# A minibinder against a *Snodgrassella alvi* peptidase S24 family protein

## The starting design

The starting design is a 73-residue minibinder with two helices and an extended N-terminal segment. Its target is a peptidase S24/S26A/S26B/S26C domain-containing protein from *Snodgrassella alvi*, possibly a single domain of it. All structures and outcomes here come from computer modelling, with no experimental check.

Target: MVEVSEKWARNNIGNNLKSISIITASGDSMHPTFHNGDWLFVDQTINFYEGDGIYVFASAIGLKVKRLQRALNGDLWVVSDNKAYTIDVIPKSELDTIKICGKVVATLRLERI

Starting design: MRRRRMRRIVNSREYRDFLEIAMKIVDYAEKERRAESGDNAPKPTKIWAKAQKESVRTAKKEIKERAAFLFKA

Predicted structure:
Amino acid sequence: MVEVSEKWARNNIGNNLKSISIITASGDSMHPTFHNGDWLFVDQTINFYEGDGIYVFASAIGLKVKRLQRALNGDLWVVSDNKAYTIDVIPKSELDTIKICGKVVATLRLERI
Amino acid sequence: MRRRRMRRIVNSREYRDFLEIAMKIVDYAEKERRAESGDNAPKPTKIWAKAQKESVRTAKKEIKERAAFLFKA
Repeated sequence: MVEVSEKWARNNIGNNLKSISIITASGDSMHPTFHNGDWLFVDQTINFYEGDGIYVFASAIGLKVKRLQRALNGDLWVVSDNKAYTIDVIPKSELDTIKICGKVVATLRLERI
Repeated sequence: MRRRRMRRIVNSREYRDFLEIAMKIVDYAEKERRAESGDNAPKPTKIWAKAQKESVRTAKKEIKERAAFLFKA
């Protein structure tokens, strides 16, 4: 790894690359924000809701990557950026039924070679 | 309130830099995951751990193919 690449990463992704995971996006629920096959750079130190953003979280039915927004009444809105999908709502009394694994801080569209 | 647009990287010279960084991230993930599973390290959910392992394997293959292509140009 060259020094320039590490400095660039700190400026664009974060200060600790060891805390970053790469997850491959699947499906079309977050179109047009990212697409099937894109890489998602996930900051694992942000394993809690810190505001509007795209998070990786575990639920009873599996791992999800969605936009999370806290409503004024405390409920958590689980939003697909693709408007063909409905918004799911997690009541504030049930927030411990999910576990936030990290926050998506960057995406990379892979080009065909 | 107002959305902060997540950084999106498509067809740019940043692509090459991100692939190099991705190789380092995958390397760290393999080494750290082995160490954590062997001691009292934090225990992520099984679902998250499985997804990370599969993503590391897939990303490693993609990085290798693309890095060979990019660094010859």

The binder's N-terminal segment forms backbone hydrogen bonds with the target strand containing Thr107 and Arg109. Helix 1 lies against a hydrophobic surface that includes target Trp8, Leu17 and Phe41. Helix 2 sets binder Trp48 among target Ile23, Val42, Val56 and Leu63, then runs past target Trp39. Each mutant is compared with its parent, the best design up to that point.

## The N-terminal segment and helix 1

The mutant R4K, M6F, R7G, F18A outperforms the starting design in silico and becomes the parent. Binder Phe6 keeps most of the methionine's hydrophobic contacts and adds target Thr33, while Gly7 gives up a backbone hydrogen bond to target Thr107. Binder Ala18 still meets target Trp8, but exchanges Ile13 and Phe41 for Leu108. Position 4 makes no stable contact either way, and no single change can be credited.

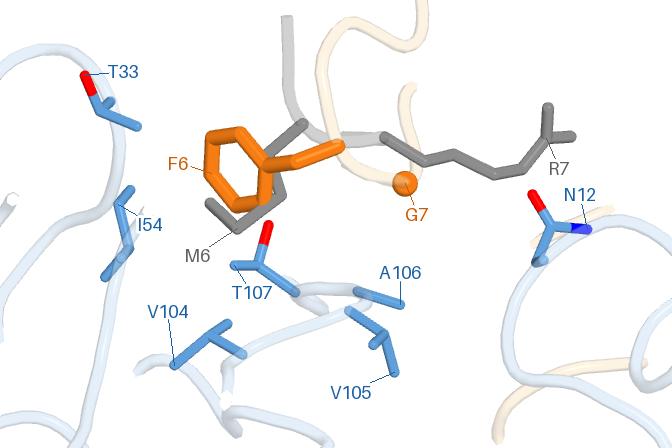
M6F and R7G near target Thr33, Ile54, Val104 and Thr107, with old side chains gray, new ones orange and target residues blue. These views use one predicted model apiece and draw its polar contacts as dashes; the description keeps to bonds found in a majority of the models.

Together, R2P, D17E, I21G and K72R are predicted to diminish binding sharply. The mutant has no reliable placement on the target. In the parent, binder positions 2 and 72 make no lasting contact, whereas Asp17 and Ile21 both rest on target Ser5 and Trp8, so suspicion falls on the helix 1 changes.

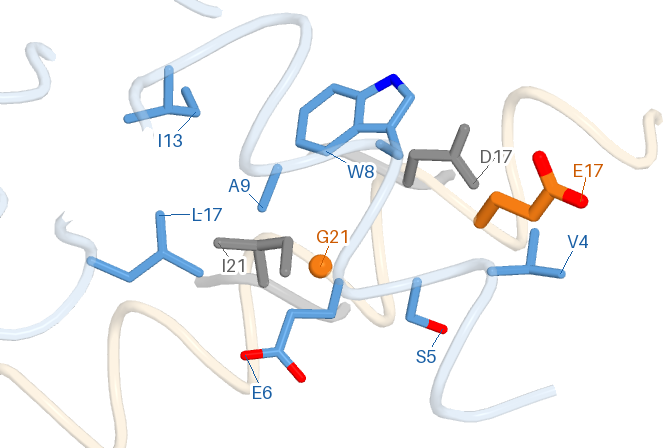
I21G and D17E near target Ser5, Trp8, Ala9 and Leu17.

With I9H, E14S, Y28W and A59M, the design underperforms in silico. Binder His9 loses the isoleucine's contact with target Leu108, and Ser14 only grazes target Trp8. Binder Trp28 still meets target Lys18, and Met59 reaches beyond target Trp39 to Ile22 and Thr24. The lost packing may outweigh that added reach.

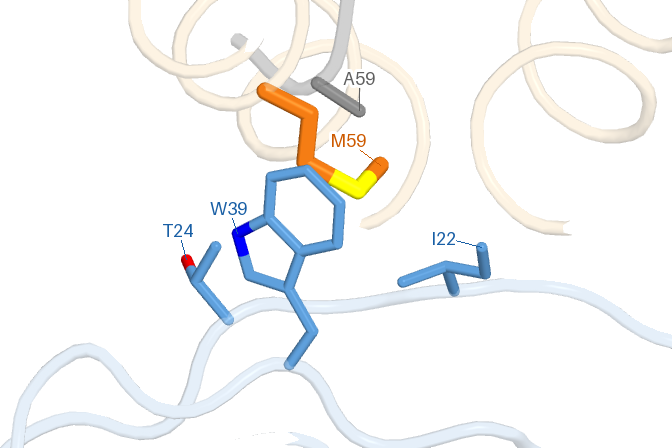
A59M beside target Ile22, Thr24 and Trp39.

D17E and I21G on their own also underperform badly in silico, again without a dependable pose. This pair is therefore sufficient for the earlier drop. Glycine removes the side chain that covers target Trp8, Ala9 and Leu17 and is also a poor helix former, which makes I21G the likelier cause.

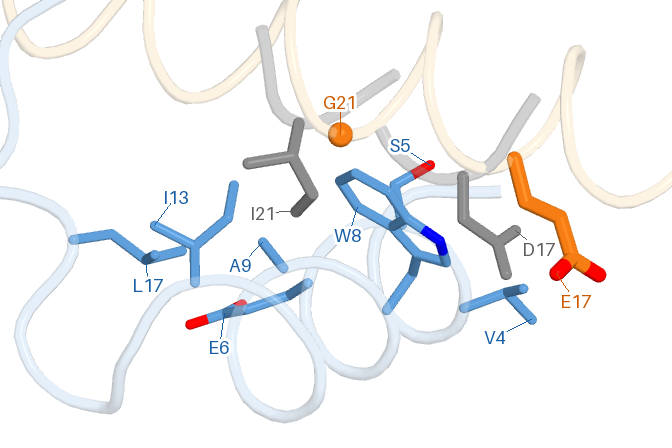
D17E and I21G near target Val4, Ser5, Trp8 and Leu17.

Combining E14D, I25Y, P42R and I47Q is predicted to diminish binding greatly, and leaves the pose uncertain. In the parent, binder Ile25 sits among target Leu17, Ile20, Ile22 and Phe41, and binder Ile47 lies on target Gly62 and Leu63. A bulky tyrosine and a polar glutamine may suit these nonpolar sites poorly, although the other changes could contribute.

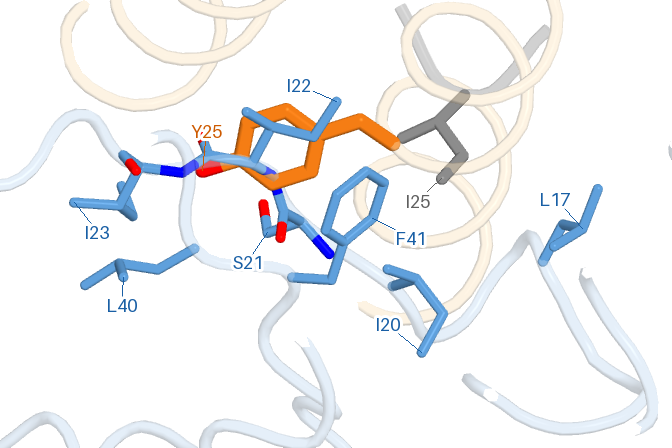
I25Y laid onto the parent's pose, among target Leu17, Ile20, Ile22 and Phe41.

## Around target Trp39, Leu108 and Ser21

The mutant R2P, A59I performs about as well as the parent in silico and is not retained. Binder Ile59 adds target Ile22 and Thr24 to the alanine's contact with Trp39, while position 2 stays uninvolved. Binder Tyr15 loses its hold on target Glu111, which may offset the extra packing.

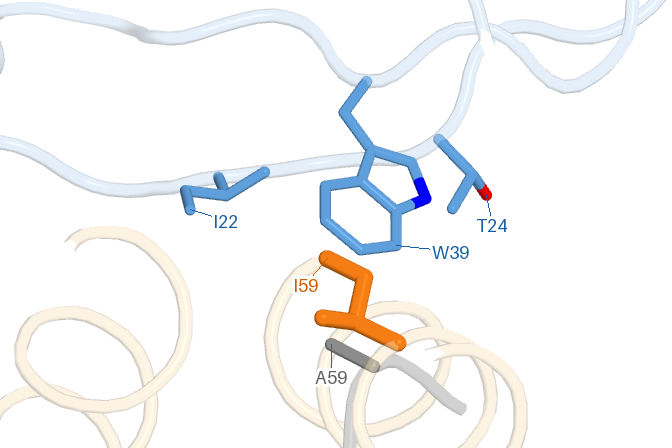
A59I beside target Ile22, Thr24 and Trp39.

R2Q, G7N and Y15L are jointly predicted to diminish binding. Binder Tyr15 spans target Leu108, Leu110 and Glu111 and hydrogen-bonds to the Glu111 backbone, whereas the smaller leucine reaches only Leu108. Neither Gln2 nor Asn7 of the binder finds a stable partner. Reduced coverage of the target's C-terminal end is a plausible cause.

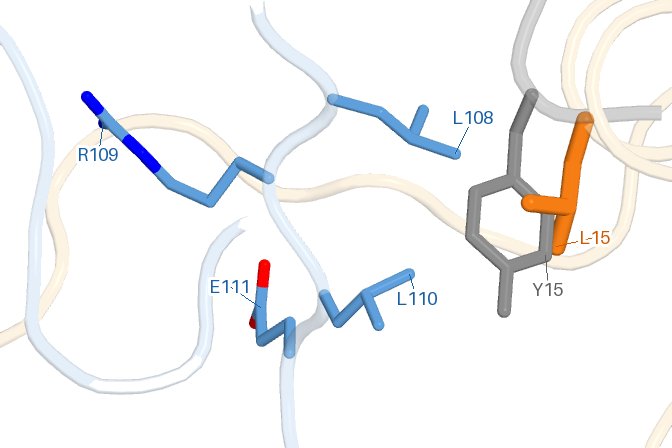
Y15L beside target Leu108, Leu110 and Glu111.

The changes D17E, E32R and A59I are predicted to boost binding, and all are carried forward. Binder Glu32 has no steady partner, but arginine, a long hydrogen-bond donor, reaches the backbone of target Lys18 and Ile20 and also bonds to Ser21 and Gln44. Binder Ile59 again covers target Ile22, Thr24 and Trp39, while Glu17 keeps only target Trp8. The arginine network is the most plausible source of the gain, though E32R is not tested alone. The tolerance of D17E here further implicates I21G in the earlier losses.

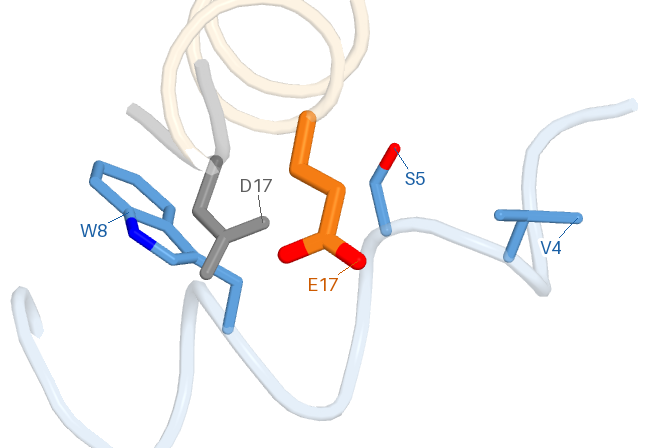
D17E near target Val4, Ser5 and Trp8.

The mutant E20Q, R32N, S55R, I59L falls far short of the new parent in silico. Its pose shifts, and binder Asn32 appears too short to maintain the arginine's network. Binder Gln20 loses a hydrogen bond to target Ser5. Binder Arg55 still bonds to target Thr24 but loses its backbone and Ile23, and Leu59 no longer meets Thr24.

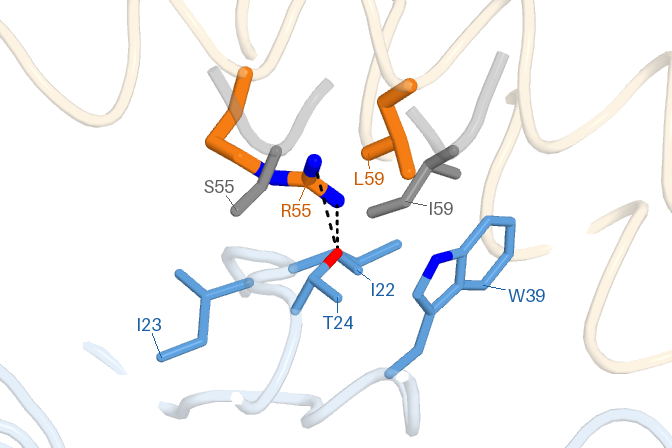
S55R and I59L near target Ile22, Ile23, Thr24 and Trp39.

## Along the target's N-terminal helices

A large drop in predicted binding follows R8P, K24Y and A51L. Binder Pro8 gives up a salt bridge to target Glu111, and Tyr24 trades one with target Glu6 for packing on Val2 and Leu17. Binder Leu51 adds target Ile23 to its Leu63 contact. The new hydrophobic contacts apparently do not repay the lost charge pairs, and proline may also constrain the loop.

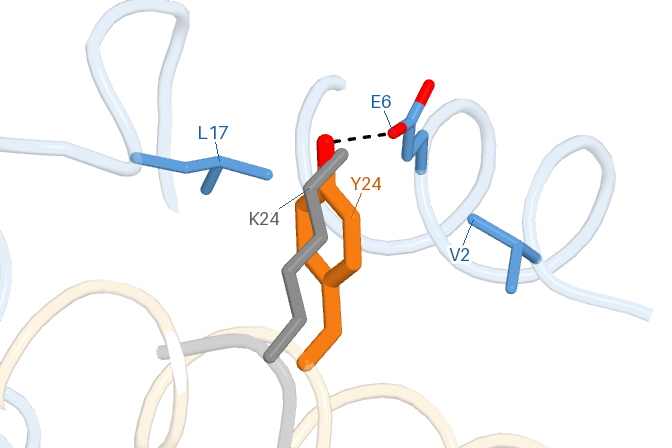
K24Y near target Val2, Glu6 and Leu17.

The mutant F6N, A18H, I21L, R32D underperforms by a wide margin in silico. Its pose moves, binder Asn6 leaves target Ala106 and Thr107, and Asp32 makes none of the arginine's hydrogen bonds. A carboxylate cannot donate to backbone carbonyls, which may explain that loss. Binder His18 gains target Leu108, and Leu21 gains target Ile13 and Phe41, but the design still fares poorly.

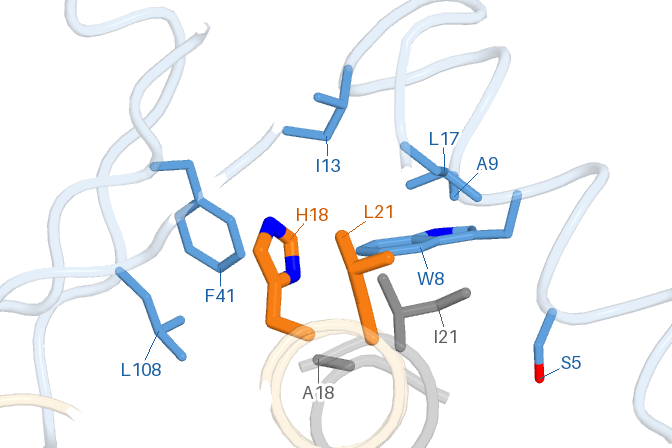
I21L and A18H near target Trp8, Ile13, Leu17, Phe41 and Leu108.

Introducing E14R, K24Q and I25N is predicted to diminish binding severely. No trustworthy pose emerges. Neutral glutamine cannot form binder Lys24's salt bridge with target Glu6, and Asn25 places an amide where the parent meets target Leu17 and Phe41. As with I25Y, the result suggests a preference for an aliphatic side chain at binder position 25, though neither change is isolated.

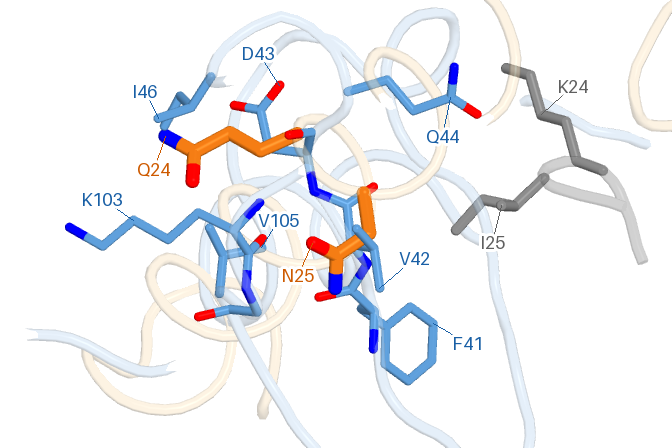
I25N and K24Q laid onto the parent's pose, with target Phe41, Val42, Gln44 and Val104 among the residues drawn.

## Helix 2 and the surface around target Trp8

R5Q, A29M and I47L leave predicted binding essentially unchanged, so the parent stays. Binder Met29 adds target Ile22 to its Ser21 contact, while Leu47 keeps target Gly62 but loses Ala58 and Leu63. Binder position 5 has little contact to lose. The gains and losses may simply cancel.

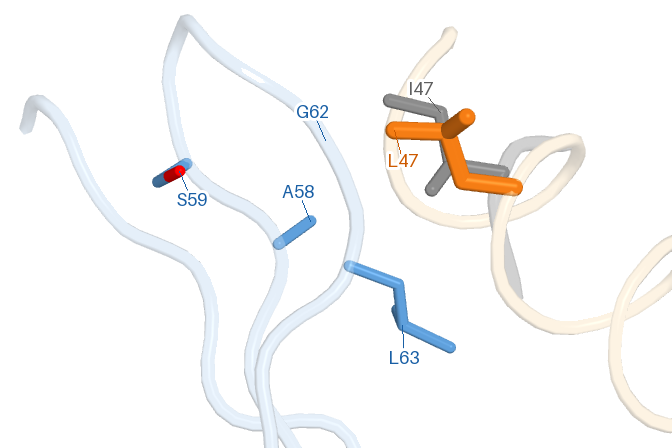
I47L near target Ala58, Gly62 and Leu63.

The pair I9N and E20Q underperforms in silico. Binder Asn9 loses the isoleucine's packing on target Trp8 and Leu108, and Gln20 again lacks the hydrogen bond to target Ser5. Along with I9H, this hints that polar side chains suit position 9 poorly in these parents.

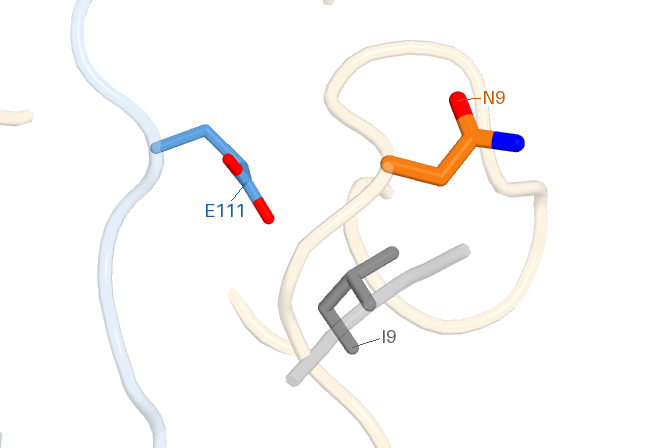
I9N with target Glu111, the parent laid onto the mutant's pose.

I21S with A22I outperforms the parent in silico and replaces it. Binder Ser21 gives up target Leu17 but stays on Trp8 and Ala9 and hydrogen-bonds to the backbone of Ser5 and Ala9. Binder Ile22 extends from target Trp39 to Trp8 and Phe41, perhaps supplying the bulk removed next door. Unlike I21G, this pairing offers both a hydroxyl and replacement packing. The binder's N-terminal segment also rearranges, with Met1 gaining target Val104 and Thr107 as Ile9 loses its contacts.

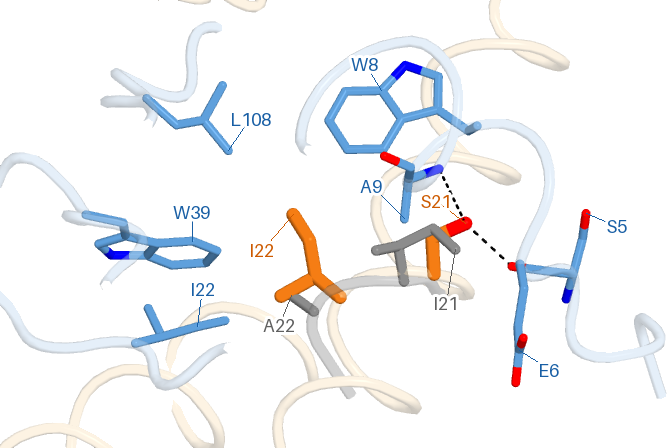
I21S and A22I near target Ser5, Trp8, Ala9 and Trp39.

The mutant N11F, P44I, S55Y, T58H is predicted to diminish binding substantially. Binder Tyr55 stays against target Ile23 and Thr24 but loses the serine's hydrogen bonds to Thr24. Binder Ile44 adds target Ala58 and Cys101, His58 settles against target Thr24, and Phe11 finds no partner. As with S55R, a large side chain may fit position 55 poorly, but the contacts do not fully explain so large a drop.

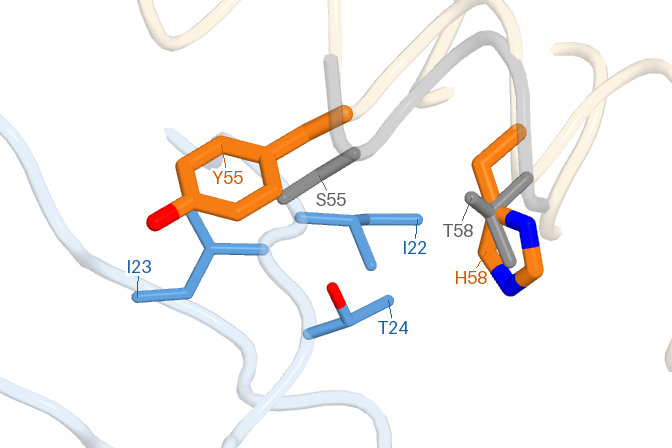
S55Y and T58H near target Ile22, Ile23 and Thr24.

## What the predictions favor

The best design carries R4K, M6F, R7G, D17E, F18A, I21S, A22I, E32R and A59I. It far outperforms the starting design in silico, and its interface is modelled with confidence.

Final design: MRRKRFGRIVNSREYREALESIMKIVDYAEKRRRAESGDNAPKPTKIWAKAQKESVRTIKKEIKERAAFLFKA

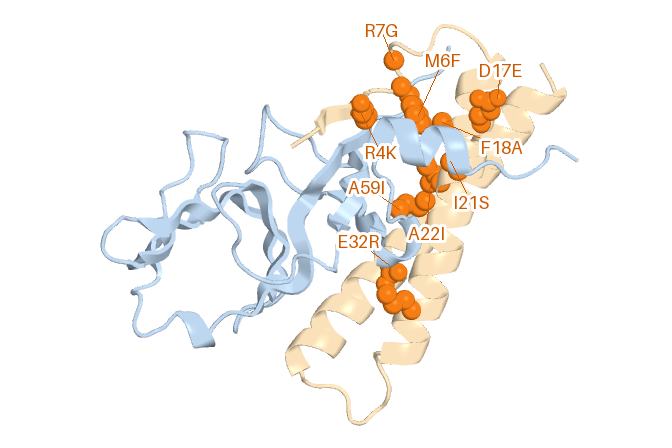
The final complex, with the target pale blue, the binder pale orange and side chains that differ from the start as orange spheres.

The predictions favor a hydrophobic core of binder Ile22, Ile25 and Ile59 over target Trp8, Leu17, Ile22, Trp39 and Phe41. Binder Trp48, never varied, fills the site around target Val56 and Leu63. The N-terminal segment pairs with the target strand from Val105 to Arg109, with binder Phe6 now on target Trp8, Leu108 and Leu110.

Around this core, the favored polar groups are a long donor at binder position 32, for the backbone of target Lys18 and Ile20, and small hydroxyl side chains at positions 55 and 21, the latter paired with Ile22. Most changes are tested in groups, so the cautions are tentative. The models argue against glycine at binder position 21, polar or bulky residues at 25, short side chains at 32, large ones at 55, and loss of the positive charge at 24, near target Glu6.